The target was biotin carboxyl carrier protein from Corynebacterium.

Target sequence: MGKNIAEQKHKEECDKVKTMFICAPFAGIVHYHVSPGQKIATGELVASVEAVKLEAPLVAPGPGVVAVVHYEDHVDVSGGDKLLELKEAE

Starting binder sequence: SNHIHNLGGRVVIGPDPEKFEPYFKRMNKLVRELREAVLKGDEKREEKVMKEIEEVMKEMIKAAEEALAEARRANQ

Structure prediction before any mutation:
Amino acid sequence: MGKNIAEQKHKEECDKVKTMFICAPFAGIVHYHVSPGQKIATGELVASVEAVKLEAPLVAPGPGVVAVVHYEDHVDVSGGDKLLELKEAE
Amino acid sequence: SNHIHNLGGRVVIGPDPEKFEPYFKRMNKLVRELREAVLKGDEKREEKVMKEIEEVMKEMIKAAEEALAEARRANQ
Repeated sequence: MGKNIAEQKHKEECDKVKTMFICAPFAGIVHYHVSPGQKIATGELVASVEAVKLEAPLVAPGPGVVAVVHYEDHVDVSGGDKLLELKEAE
Repeated sequence: SNHIHNLGGRVVIGPDPEKFEPYFKRMNKLVRELREAVLKGDEKREEKVMKEIEEVMKEMIKAAEEALAEARRANQ
């Protein structure tokens, strides 16, 4: 019985967000630096993709919250695979 | 010759990642070619492919920044 109806209505009215996708730029191994629910700032490192002799750091485009982490850490991905969904805040 | 090349970037695709499919196809092919060159010890090919990867990555980052800026202007 922890939730208060007034609190739930207040949260819904305050949050206007856009979904942003962070995609792998190329095939490699994904390394996550964030978890679902984590609040993030502009420019924060959220993931990287490592291939042979390559690493691409992936950063947050603006402040927001990590909504979805699509894969487990340290798995193979292909370029274009959606790695993260971020809910960008105002 | 065994250096890790750190490709800087803000690869953020926004709500329309499908617009970037040609970049992903190019990068997937180039990274495969790089892996093959490294396995064969072909340093000339490795260097050439690495330069192409860097160029495509810069193009992709610029395109992503432009798409993000356009999306933000539409919301003003």

All structures and outcomes here were computed rather than measured, so every effect on binding is a prediction.

## Variant 1: R10A

In the starting binder, the first reference, loop residue R10 lay against target V59. R10A was predicted to be harmless but was not kept. Alanine made no steady contact, suggesting that the arginine's packing contributed little.

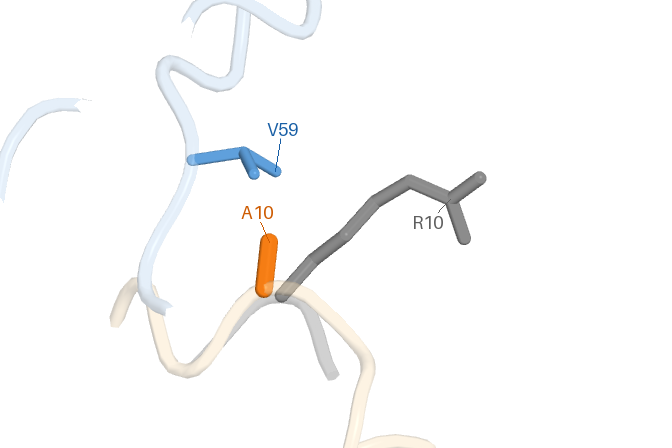
R10A beside target V59, with the old side chain gray, the new one orange and target residues blue. Here and below, any dashes link polar atoms that lie close in one sampled model; a bond that most other predictions lack is treated as absent in the text.

## Variant 2: I4V, L34A, V38P, I53V

Binder I4 (loop), L34 and V38 (helix 1) and I53 (helix 2) together covered target V52, K53 and L54. This variant ranked far lower. Binder V53 still met target L54, but V4 only grazed the target, and A34 and P38 lost steady contact. Smaller side chains probably uncovered this patch, and proline may have disturbed the helix.

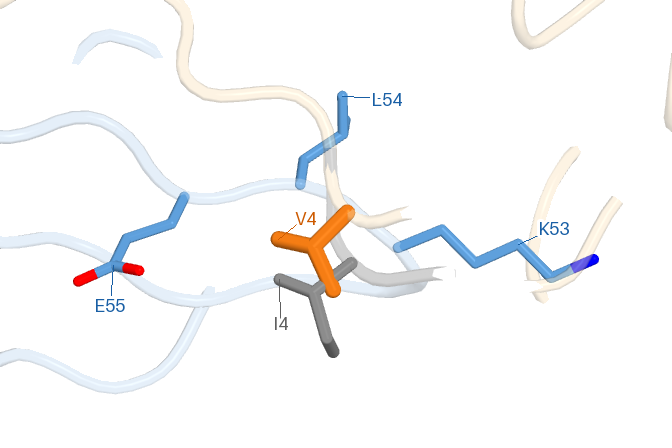
I4V beside target K53, L54 and E55.

## Variant 3: G14S, N28H, M50R, N75Q

Binder N28 (helix 1) hydrogen-bonded to the backbone of target A27 and G79, and M50 (helix 2) met target L54. G14 (loop) and N75 (helix 2) hardly reached the target. The modelled interaction got weaker. H28 lost the hydrogen bonds and R50 kept only glancing contact; either loss could have been responsible.

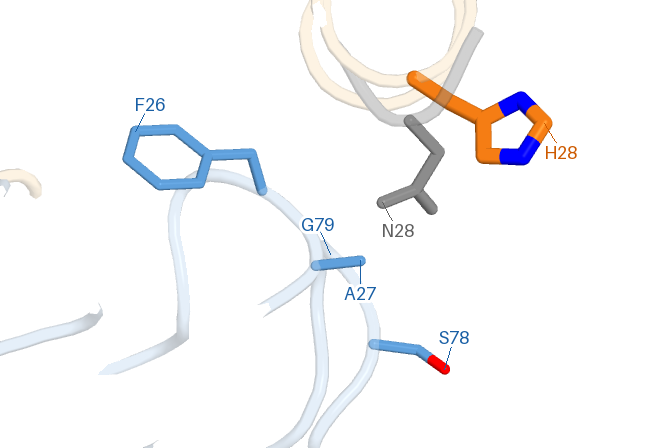
N28H near target A27 and G79.

## Variant 4: N75A

N75, near the end of binder helix 2, only brushed target K18. N75A left the ranking about the same and was not retained. Alanine's contact was similarly faint, so this position probably mattered little.

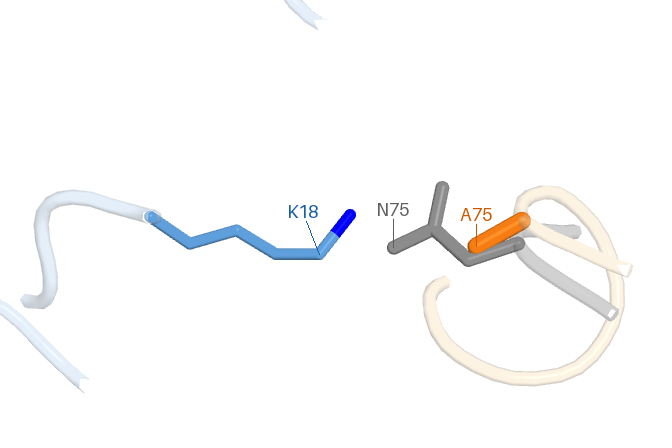
N75A beside target K18.

## Variant 5: I4V, L7M, F24S, R72L

In the binder's loop, I4 touched target K53 and L54, and L7 touched target F26, L54 and A56. F24 (helix 1) covered target C23, P25, G79 and G80, while R72 (helix 2) bonded to target E88 and the P61 backbone. Together, the edits were predicted to be very harmful. M7 kept its backbone bond but packed only against target L54, S24 reached only target G79, V4 loosened and L72 disengaged. Lost nonpolar packing and the missing salt bridge may both have contributed.

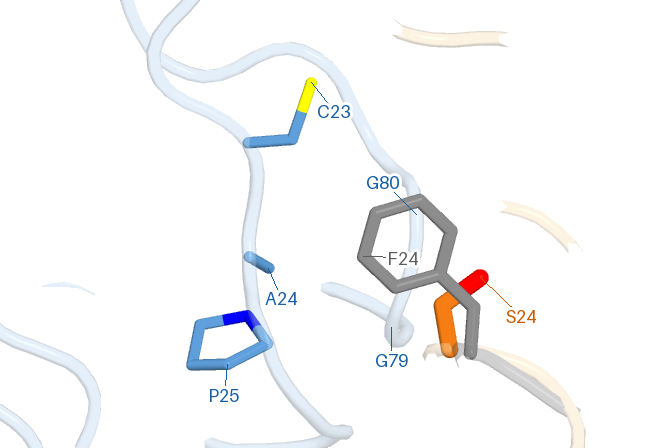
F24S among target C23, P25, G79 and G80.

## Variant 6: L7F, R10N, N28Q, M57N

Binder loop residues L7 and R10 lay against the target's F26 patch and V59, respectively. N28 bonded to the target backbone, and M57 (helix 2) touched target P25. The modelled interaction became much weaker. N10 gained a hydrogen bond to target V59, but F7 lost target F26 and A56, and Q28 and N57 had no steady partners. These losses apparently outweighed the new bond.

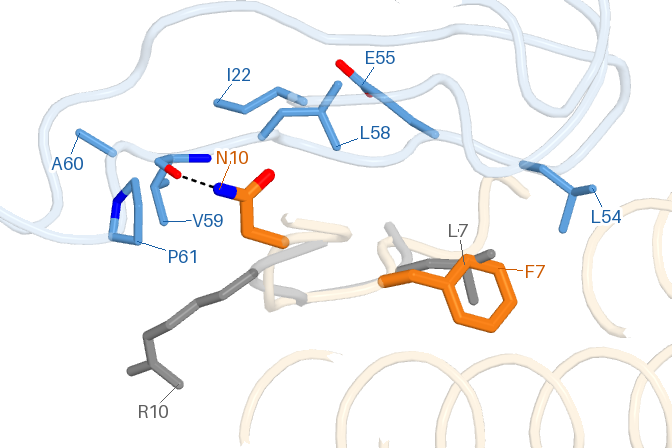
L7F and R10N along target L54, E55, L58 and V59.

## Variant 7: V11N

Binder loop residue V11 rested against target P25 and L58. V11N ranked about level with the reference, which stayed unchanged. Asparagine touched target I22 and L58 and hydrogen-bonded to the target's V59 backbone, perhaps compensating for lost nonpolar contact.

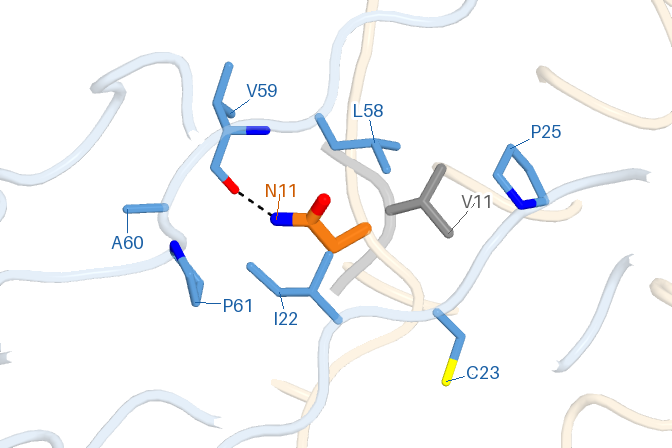
V11N among target I22, P25, L58 and V59.

## Variant 8: G9A

Binder loop residue G9 skimmed target P57, L58 and V59. G9A made little predicted difference and was dropped. Alanine merely grazed target P57, so its methyl group seemed to add no useful packing.

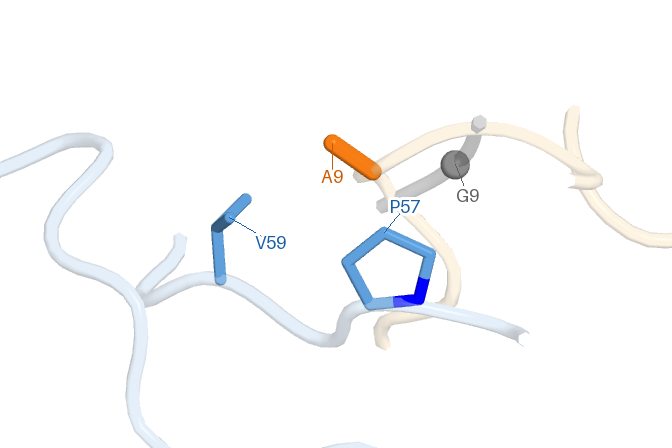
G9A near target P57 and V59.

## Variant 9: S1T, N6L, N28F, M50R

Binder loop residues S1 and N6 made only faint contacts, whereas N28 bonded to target A27 and G79 and M50 met target L54. The combination ranked far below the reference. F28 had no steady contact, R50 left target L54, and several unedited positions lost contacts. Phenylalanine's side chain cannot make asparagine's hydrogen bonds, a likely part of the cost.

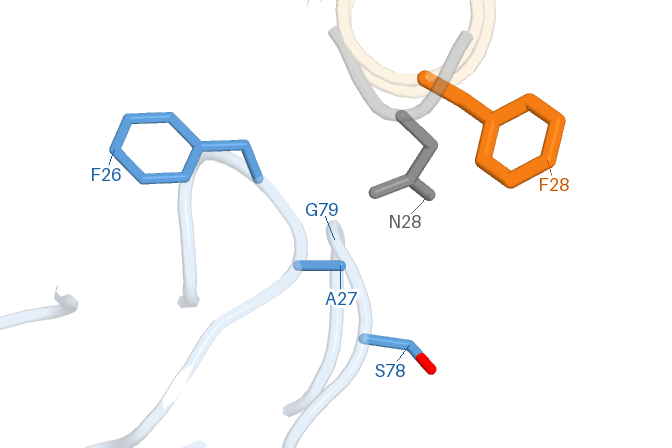
N28F near target A27 and G79.

## Variant 10: H5Q, V31Y, L34I, N75P

Binder H5 (loop) paired its backbone with target K53 and E55. On helix 1, V31 touched target F26 and L34 touched target L54; N75 was peripheral. These edits greatly weakened the modelled interaction. Q5 lost the pairing, Y31 shifted to target A27 and A51, and I34 and P75 lacked steady contact. Tyrosine may have been too bulky, though its effect was not isolated.

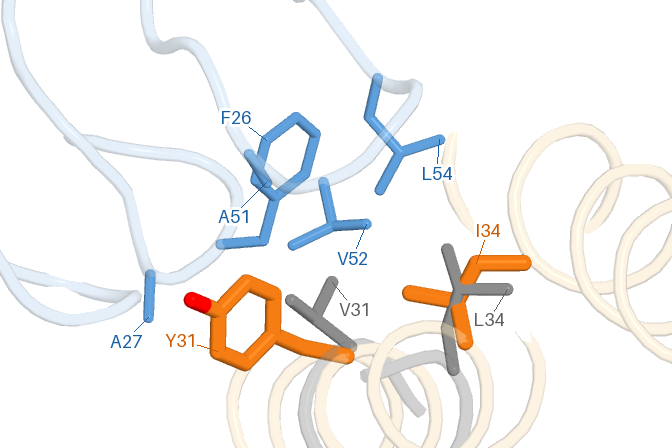
V31Y and L34I near target F26, A27, A51 and L54.

## Variant 11: R10A, V12I, I13A, N28D

In the binder's loop, R10 touched target V59, V12 touched target I22 and P61, and I13 met target C23 and the F21 backbone. N28 bonded to target A27 and G79. This variant ranked higher and became the reference.

I12 now met target C23 and A13 met target P61, suggesting that the loop had slid into a better fit. A10 touched target V59, and D28, close to asparagine in size, preserved the hydrogen bonds. This comparison alone could not divide the credit.

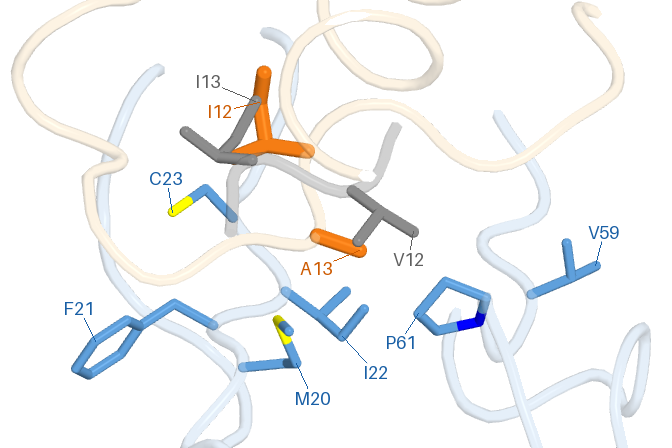
V12I and I13A near target F21, I22, C23 and P61.

## Variant 12: G9P

Binder G9 still only skimmed target P57 to V59. With G9P the modelled interaction got stronger, and the edit was carried forward. Proline settled against target V59, and binder L34 gained contact with target V52. The ring probably supplied packing and loop rigidity that alanine had not, although alanine was tried in an earlier reference.

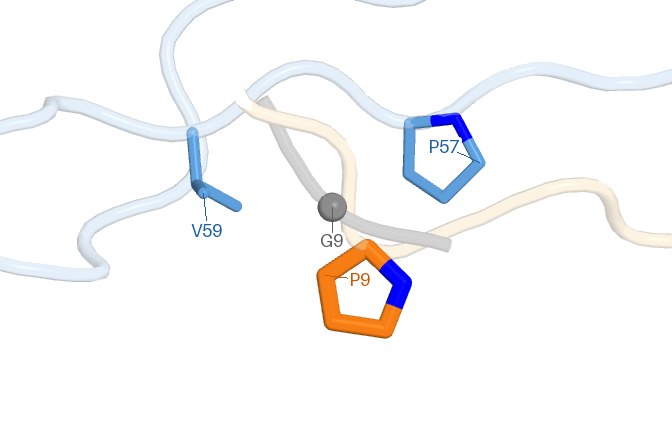
G9P near target P57 and V59.

## Variant 13: M50F

M50, on binder helix 2, leaned on target L54. M50F was predicted to be harmless, and the reference stood. Phenylalanine kept that contact, unlike arginine earlier, suggesting that either large nonpolar side chain could serve.

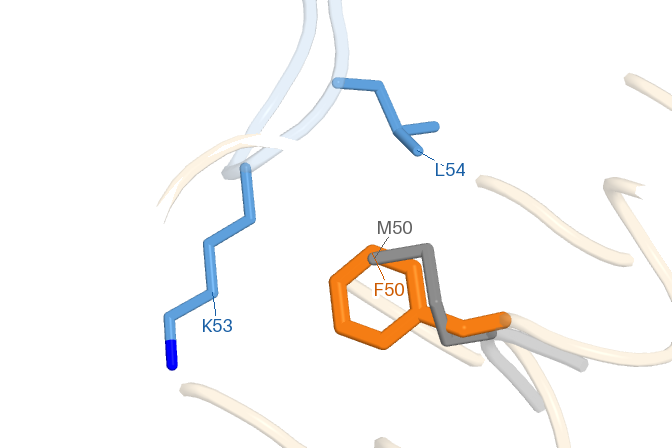
M50F beside target K53 and L54.

## Variant 14: P9W

Binder loop residue P9 sat against target V59. P9W ranked lower. Tryptophan met target P61 instead, while binder H5 lost its backbone bonds to target K53 and E55. Accommodating the large ring may have pulled the loop out of alignment.

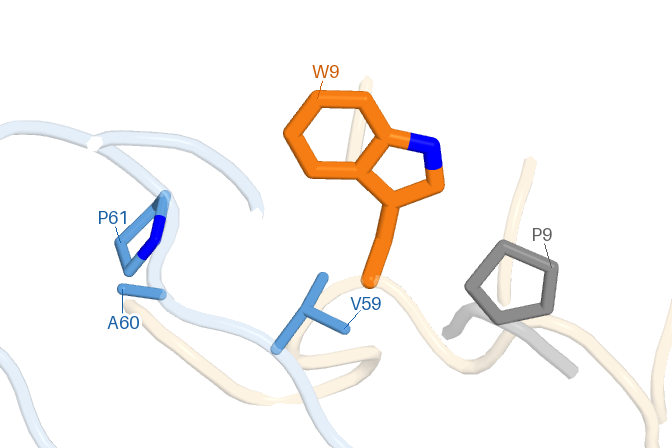
P9W near target V59, A60 and P61, with the old binder laid onto the new pose.

## Variant 15: N6D, A10T, L34F, R72H

In the binder's loop, N6 now touched target P57, and A10 paired with the backbone of target P57 and V59. L34 covered target V52 and L54, and R72 bonded to target P61 and E88. The set was predicted to be harmful. D6 kept its contact and F34 met target K53 and L54, but T10 lost the bond to target V59 and H72 disengaged. The missing polar bonds were a plausible cause.

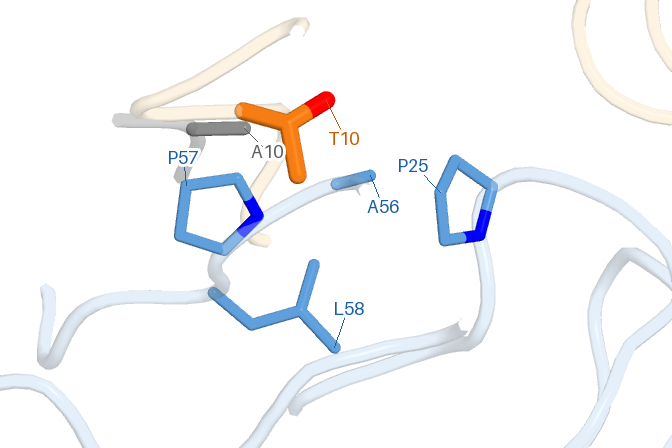
A10T near target P57 and L58.

## Variant 16: P17M

Binder loop residue P17 contacted target F21 and C23. P17M was predicted to be helpful and joined the reference. Methionine kept only target C23, while binder A13 gained packing against target P61. The loop may have relaxed, but the contacts did not clearly explain the gain.

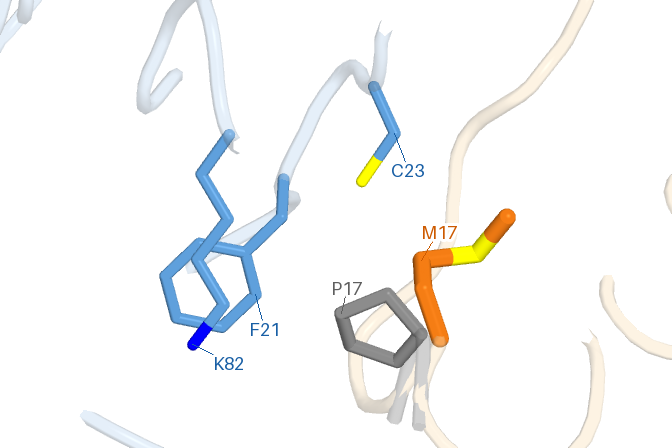
P17M near target F21, C23 and K82.

## Variant 17: A13I

Binder loop residue A13 nestled against target I22 and P61. Restoring isoleucine weakened the modelled interaction, so alanine stayed. I13 reached target M20, F21 and P61, but binder P15 and L68 lost target M20, and binder L7 lost target A56. The larger side chain probably displaced other parts of the binder.

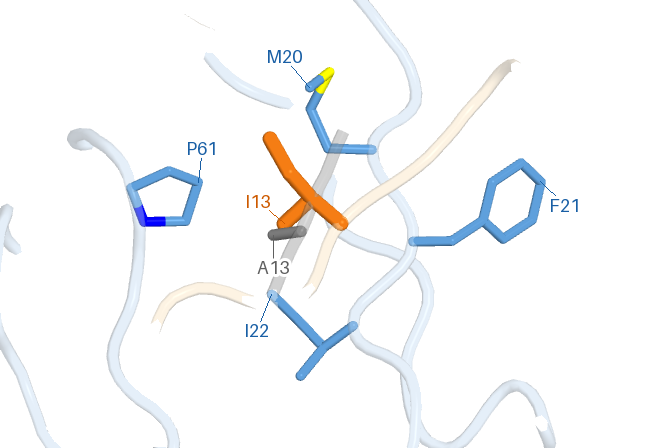
A13I among target M20, F21, I22 and P61.

## The resulting design

The best design carried G9P, R10A, V12I, I13A, P17M and N28D, and ranked far higher than the start.

Final binder sequence: SNHIHNLGPAVIAGPDMEKFEPYFKRMDKLVRELREAVLKGDEKREEKVMKEIEEVMKEMIKAAEEALAEARRANQ

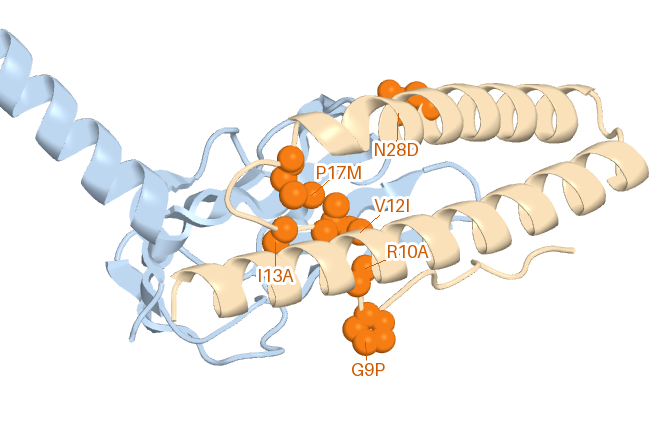
The final complex, with the target pale blue, the binder pale orange and side chains that differ from the start as orange spheres.

The predictions favored a binder loop that paired with the target's backbone: binder H5 and L7 along target K53 and E55, A10 along target P57 and V59, and I12 and G14 along target C23 and F21. Within this loop, single edits supported proline at 9, a small side chain at 13 and methionine at 17.

They also favored keeping nonpolar cover, with binder F24 and M57 over target P25, L7 and V31 over target F26, and I4, L34, V38, M50 and I53 around target V52 to L54. The preferred polar anchors were a short aspartate or asparagine at binder position 28 and arginine at 72, opposite target E88. Most evidence for this cover and these anchors came from grouped edits, so individual contributions remained uncertain.

The predictions disfavored tryptophan at binder position 9 and isoleucine at 13, along with combinations that shrank the nonpolar cover, put proline in a helix, enlarged residue 28, charged residue 50 or removed R72.